# Mutating a nanobody against the molybdopterin synthase sulfur carrier subunit

The target was the molybdopterin synthase sulfur carrier subunit from Pseudomonadota.

Target sequence: MVTLLYFASLRESLACSREQVALPSGSPTVAALLEQLRSRDARWSEAFAPGKNFRIAVNQQMANATTALKTGDEIAFFPPVTGG

Starting nanobody, numbered sequentially: QVQLVESGGGLAKPGGSLRLSCVATGTDYPIDFMGWYRQAPGKDRELVAEIAIDGSTTYADSVKGRFTISRDDAKNAVYLQMSDLKSEDTAVYYCNIIIFIADAHFPGYYRYWGQGTRVTVSS

All structures and binding outcomes here were computed with a predictive model, and none was measured experimentally.

## Step 1: F100D

In CDR3 of the starting nanobody, the first reference, F100 packed against target F7, A8 and F78. Mutation to aspartate was predicted to weaken binding. D100 still reached both target phenylalanines but lost A8, and a small, charged side chain probably suited this nonpolar patch poorly.

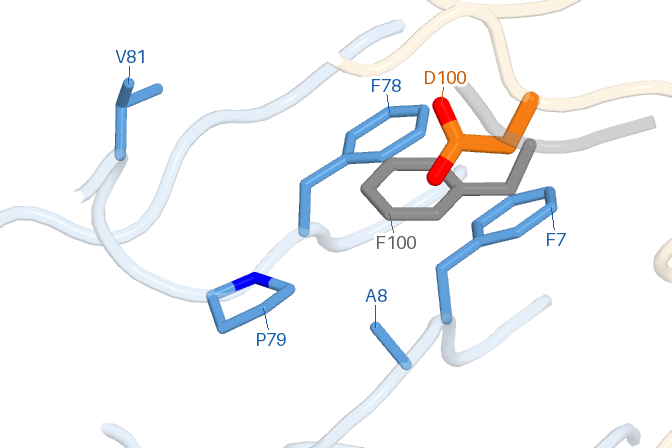
F100D near target F7, A8 and F78, with the old side chain gray, the new one orange and target residues blue. Each close-up shows one of several predicted models, with close polar atoms joined by dashes; the discussion ignores those that don't recur across predictions.

## Step 2: Y110L

Y110, in CDR3, only grazed target Q60. Leucine was predicted to be neutral and was not kept. It grazed Q60 too, suggesting that the aromatic ring had contributed little.

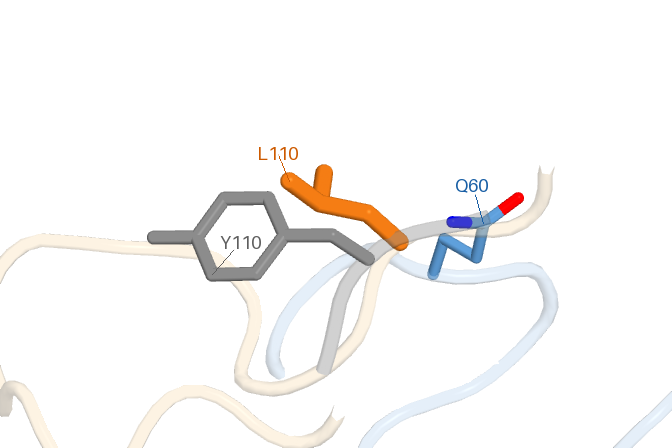
Y110L beside target Q60.

## Step 3: I53T, I101V and Y110F

I53, in CDR2, packed against target R11. In CDR3, I101 had no steady contact and Y110 brushed target Q60. The triple mutant was inferior by the score. T53 traded packing for a hydrogen bond to R11, possibly a poor exchange, but no mutation was isolated.

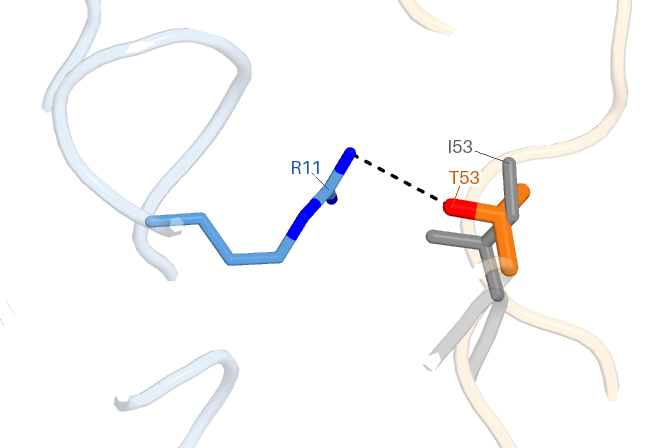
I53T beside target R11.

## Step 4: E50N and A104G

E50, in CDR2, packed against target R18 and formed a salt bridge with it, while A104, in CDR3, lightly touched target V81, T82 and G83. The pair was predicted to strengthen binding and became the reference.

N50 barely reached R18, but G104 formed a backbone-to-backbone hydrogen bond with target G84, and binder F100 gained target V81. Glycine may have let the loop settle against the target's C-terminal tail, although the credit could not be divided between the mutations.

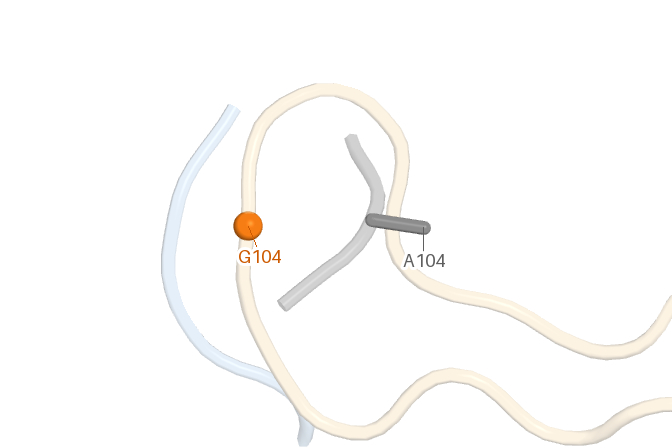
A104G, with the old binder overlaid on the new pose and no target residue close enough to draw.

## Step 5: D32Y

D32, in CDR1, packed against target F7 and formed a salt bridge with target R11. Tyrosine was predicted to be strongly deleterious, and the model could not place the variant reliably. The site probably needed a short acidic side chain to pair with the arginine.

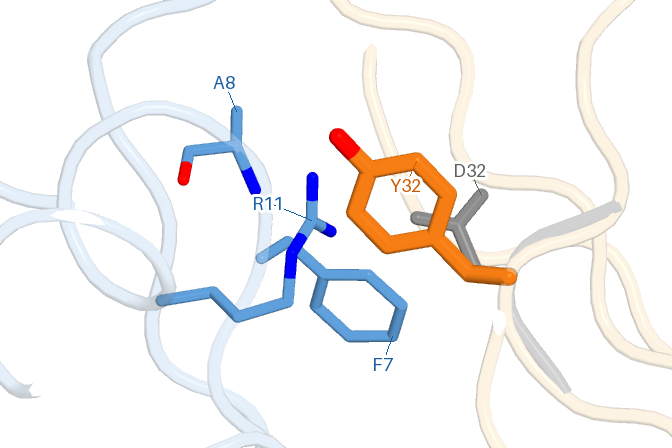
D32Y overlaid on the reference pose, near target F7, A8 and R11.

## Step 6: A102L, G104H and P107L

These CDR3 residues lined the target's tail. A102 and G104 made backbone hydrogen bonds with target T82 and G84, respectively, and P107 packed against V81 and G83. The modelled interaction got weaker.

L102 packed against target V81 and L107 against R55, F78 and V81, but both backbone bonds disappeared, and binder F100 lost target A8 and V81. Together, the bulkier residues may have disturbed the loop's fit.

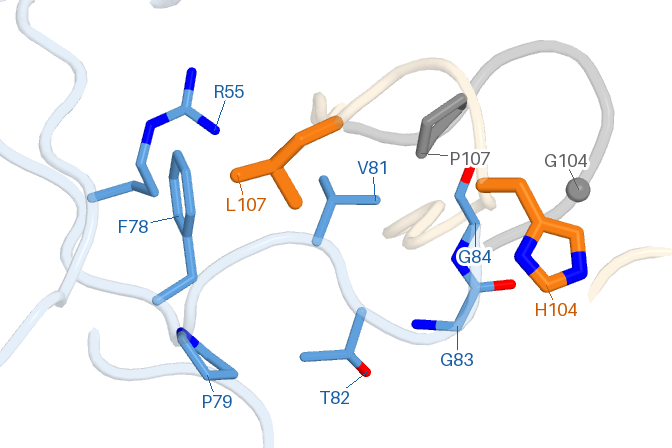
P107L and G104H near target R55, F78 and V81 to G84.

## Step 7: A102S and F106Y

A102 bonded to the backbone of target T82, whereas F106, also in CDR3, had no stable contact. The pair was predicted to be neutral, and the reference stood. S102 preserved the backbone bond, which needs no particular side chain, and Y106 remained unengaged.

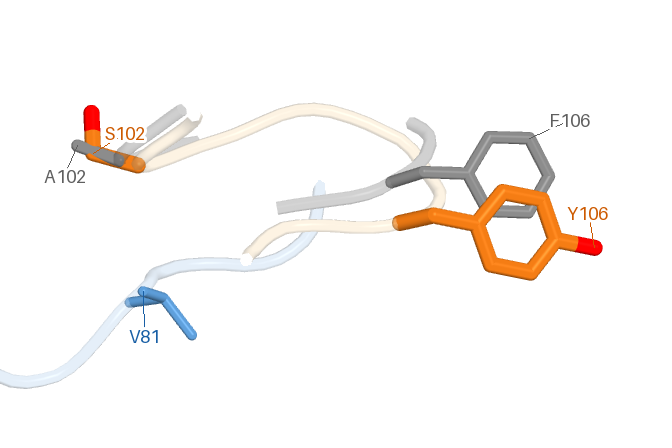
A102S and F106Y near target V81.

## Step 8: I53V and Y109I

I53 rested against target R11. Y109, in CDR3, packed against target F7, Q60 and A76 and hydrogen-bonded to E74. The modelled interaction got much weaker.

V53 scarcely touched R11. I109 packed against target F7 and F78 but lost Q60, A76 and E74, as might be expected without tyrosine's reach and hydroxyl. Either mutation could have contributed.

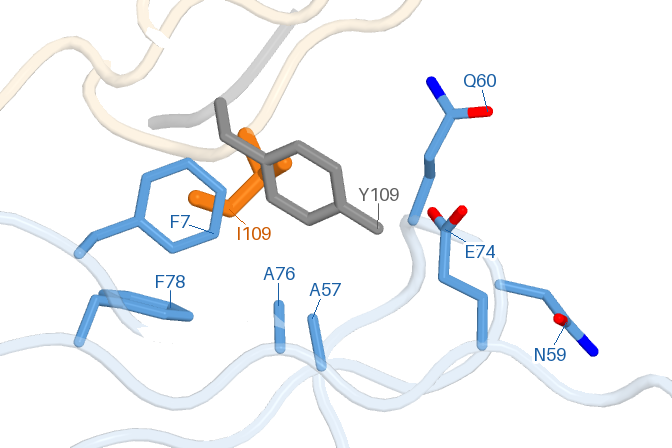
Y109I near target F7, Q60, E74, A76 and F78.

## Step 9: A52S, F106Y and Y110R

A52, in CDR2, grazed target S17, F106 had no steady partner, and Y110 brushed target Q60. This combination was superior by the score and became the reference.

S52 hydrogen-bonded to target S17, as did binder D54. Y106 packed against target R55, M62, F78 and V81 and hydrogen-bonded to the V81 backbone. R110 made no lasting contact, and binder G104 lost its bond to target G84. Since F106Y had made no steady contact in step 7, its engagement apparently depended on the accompanying mutations.

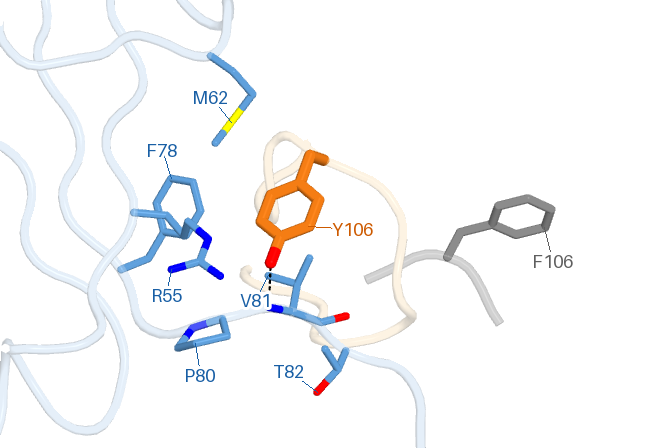
F106Y near target R55, M62, F78 and V81, with the old binder overlaid on the new pose.

## Step 10: Y106R

Y106 now lay against target R55, M62, F78 and V81. Arginine was predicted to weaken binding greatly. R106 held no steady contact, and binder F100 lost target P79 and V81. A positive charge was probably ill suited to a largely nonpolar site bordered by target R55.

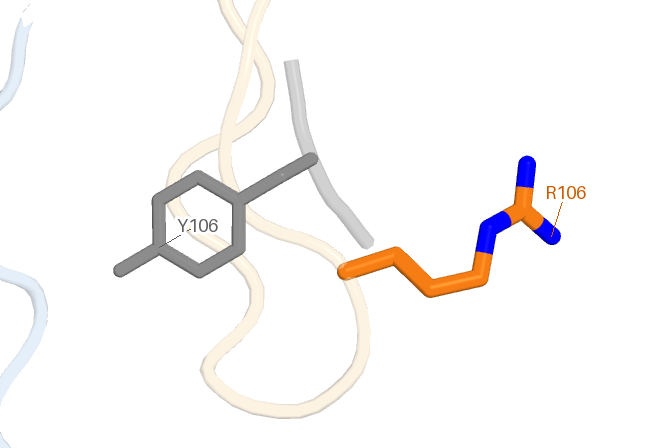
Y106R, with the old binder overlaid on the new pose and no target residue close enough to draw.

## Step 11: Y106D, G108P and R111N

Y106 occupied the same site. Further along CDR3, G108 grazed target F78 and V81, and R111 formed a salt bridge with target E74. The variant was inferior by the score.

D106 paired with target R55 and still touched M62, P108 packed against F78 and V81, and N111 merely brushed Q60. The new contacts apparently did not make up for losing the aromatic ring and the E74 salt bridge together.

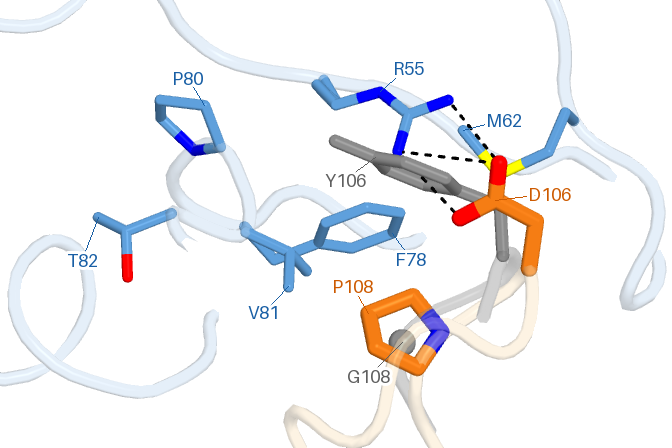
Y106D and G108P near target R55, M62, F78 and V81.

## Step 12: D32E, D103L and Y109R

D32 paired with target R11, D103 in CDR3 lightly touched target V81 and G83, and Y109 spanned target F7, Q60, E74, A76 and F78. The combination was predicted to be strongly deleterious, with no dependable pose. Glutamate's extra length or the loss of the tyrosine might have been responsible, but the effects could not be separated.

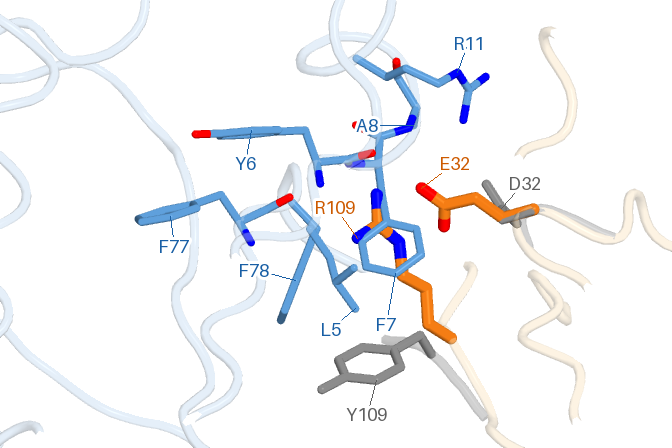
Y109R and D32E overlaid on the reference pose, near target L5, F7, R11 and F78.

## Step 13: H105Y, Y106F and P107L

In CDR3, H105 grazed target V81, Y106 hydrogen-bonded to the backbone of that valine, and P107 packed against target Q60. The modelled interaction got weaker.

Neither Y105 nor F106 kept a steady contact, while L107 packed against target R55, F78 and V81. The tyrosine hydroxyl may have helped anchor position 106, or the leucine may have competed for its site.

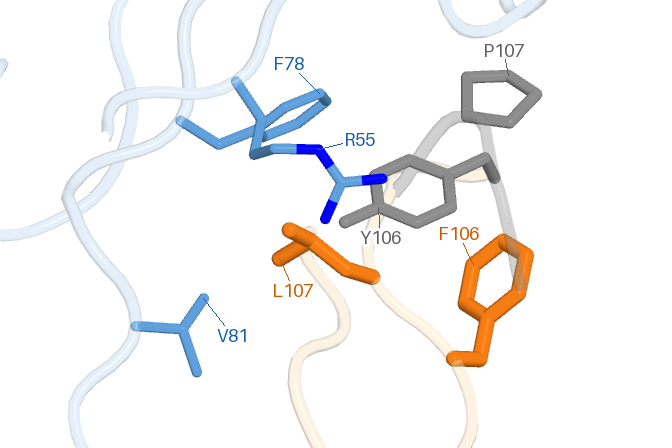
P107L and Y106F near target R55, F78 and V81, with the old binder overlaid on the new pose.

## Step 14: S56F, H105K and Y109K

S56, in CDR2, hydrogen-bonded to target S17, H105 brushed target V81, and Y109 lay across target F7 and its neighbors. These mutations were predicted to weaken binding severely, and no reliable pose emerged. Removing the serine hydroxyl and the tyrosine ring may have loosened separate parts of the interface at once.

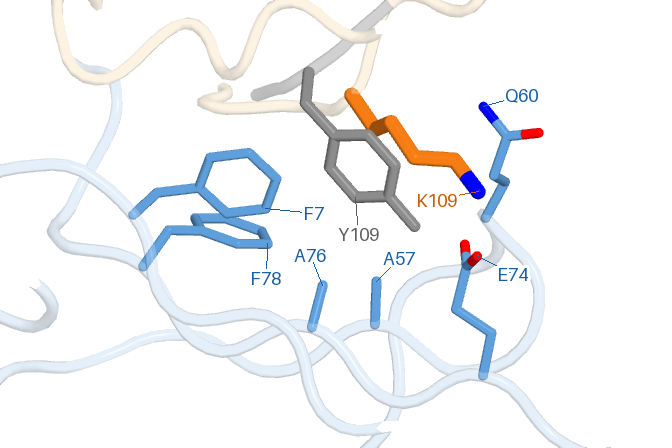
Y109K overlaid on the reference pose, near target F7, Q60, E74, A76 and F78.

## Step 15: D103N, Y106N and R111L

D103 barely met the target's tail, Y106 packed between target R55, M62, F78 and V81, and R111 paired with target E74. The variant was far inferior by the score and could not be positioned with confidence. As in step 11, the ring and the salt bridge were removed together, a plausible cause.

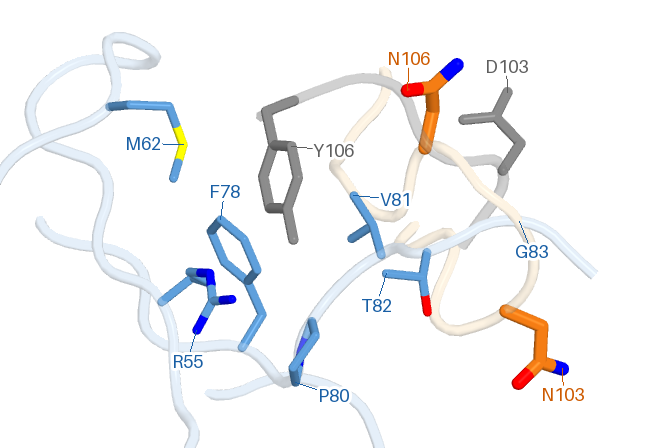
Y106N and D103N overlaid on the reference pose, near target R55, M62, F78 and V81.

## Step 16: G104F

In the reference, G104 lightly touched target V81, T82 and G83. Phenylalanine was predicted to be deleterious. It packed against V81 and G83, but binder F100 lost target P79 and V81, and binder Y106 lost its hydrogen bond to the V81 backbone. The new packing seemed to come at the expense of neighboring residues.

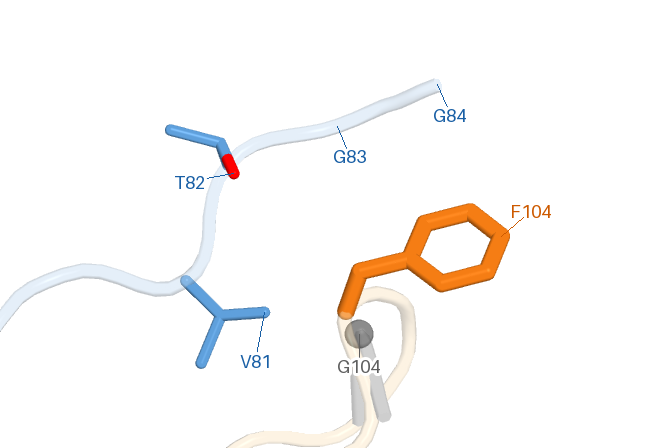
G104F beside target V81 to G84.

## Step 17: G104D

The same glycine, skimming the target's tail, was changed to aspartate. The modelled interaction got weaker. D104 only grazed the tail, while binder F100 lost target V81 and binder Y106 lost target R55 and F78. Both an aromatic and an acidic residue had now disturbed the loop's contacts, suggesting that it needed glycine's small size or backbone freedom.

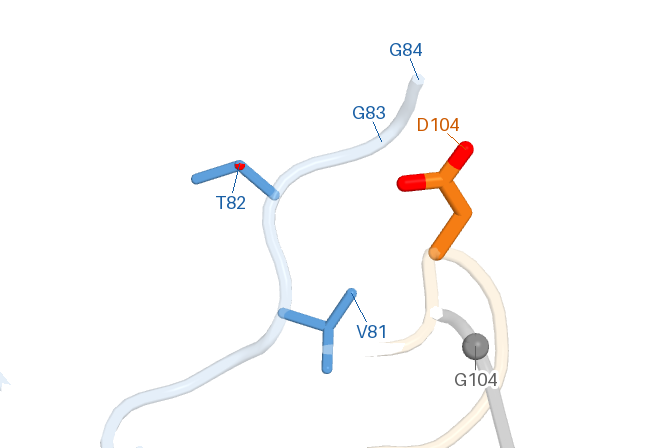
G104D beside target V81 to G84.

## Step 18: I101R

I101 made only marginal contact with target V81. Arginine was predicted to be beneficial and was kept. R101 likewise only grazed V81, so its own contacts did not explain the gain. Elsewhere, binder H105 gained packing against target G83, while binder T58 lost target R18 and binder Y109 lost target F78. Any benefit was probably indirect.

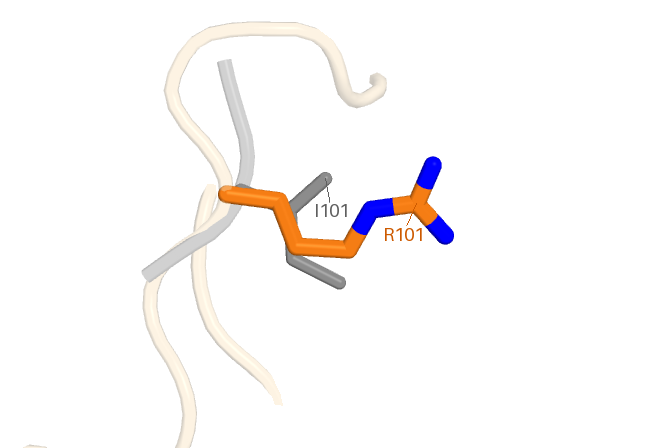
I101R, with no target residue close enough to draw.

## The final design and what the target favors

The best design came from step 18 and carried E50N, A52S, I101R, A104G, F106Y and Y110R. It was far superior to the start by the score, and its interface was predicted with confidence.

Final sequence: QVQLVESGGGLAKPGGSLRLSCVATGTDYPIDFMGWYRQAPGKDRELVANISIDGSTTYADSVKGRFTISRDDAKNAVYLQMSDLKSEDTAVYYCNIIIFRADGHYPGYRRYWGQGTRVTVSS

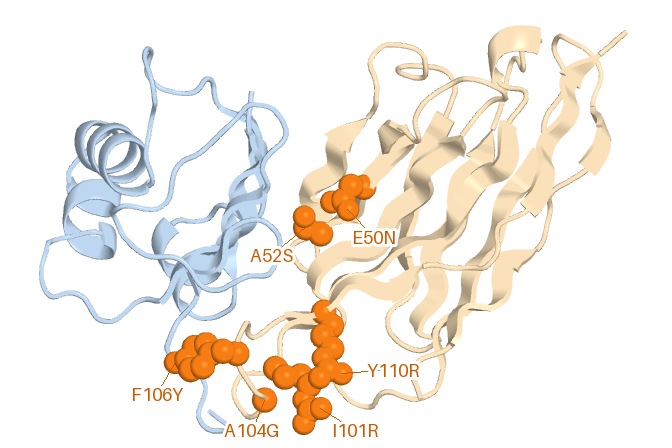
The final complex, with the target pale blue, the binder pale orange and side chains that differ from the start as orange spheres.

The predictions favored an aromatic and nonpolar core. Binder F33, I98, F100 and Y109 packed around target F7, while F100 and Y106 covered target F78 and V81. Tyrosine suited positions 106 and 109, where it combined packing with hydrogen bonds to target R55 and V81, and to target E74, respectively. The evidence for Y109 came only from combined mutations.

Around this core, the preferred design had complementary charges, with binder D32 facing target R11 and binder R111 facing target E74. Binder I53 also packed against R11, and the small polar binder residues S52, D54 and S56 hydrogen-bonded to target S17. The target's tail was held largely through backbone hydrogen bonds involving binder positions 102 and 104 to 106, with glycine favored at 104.

The predictions argued against an acid at binder position 100, a bulky ring at 32, bulk or charge at 104, and replacing either interface tyrosine. Position 110 appeared tolerant, and the salt bridge from position 50 seemed dispensable. Overall, they favored mutations that left the aromatic core and the fit of CDR3 intact, since a new contact often cost others nearby.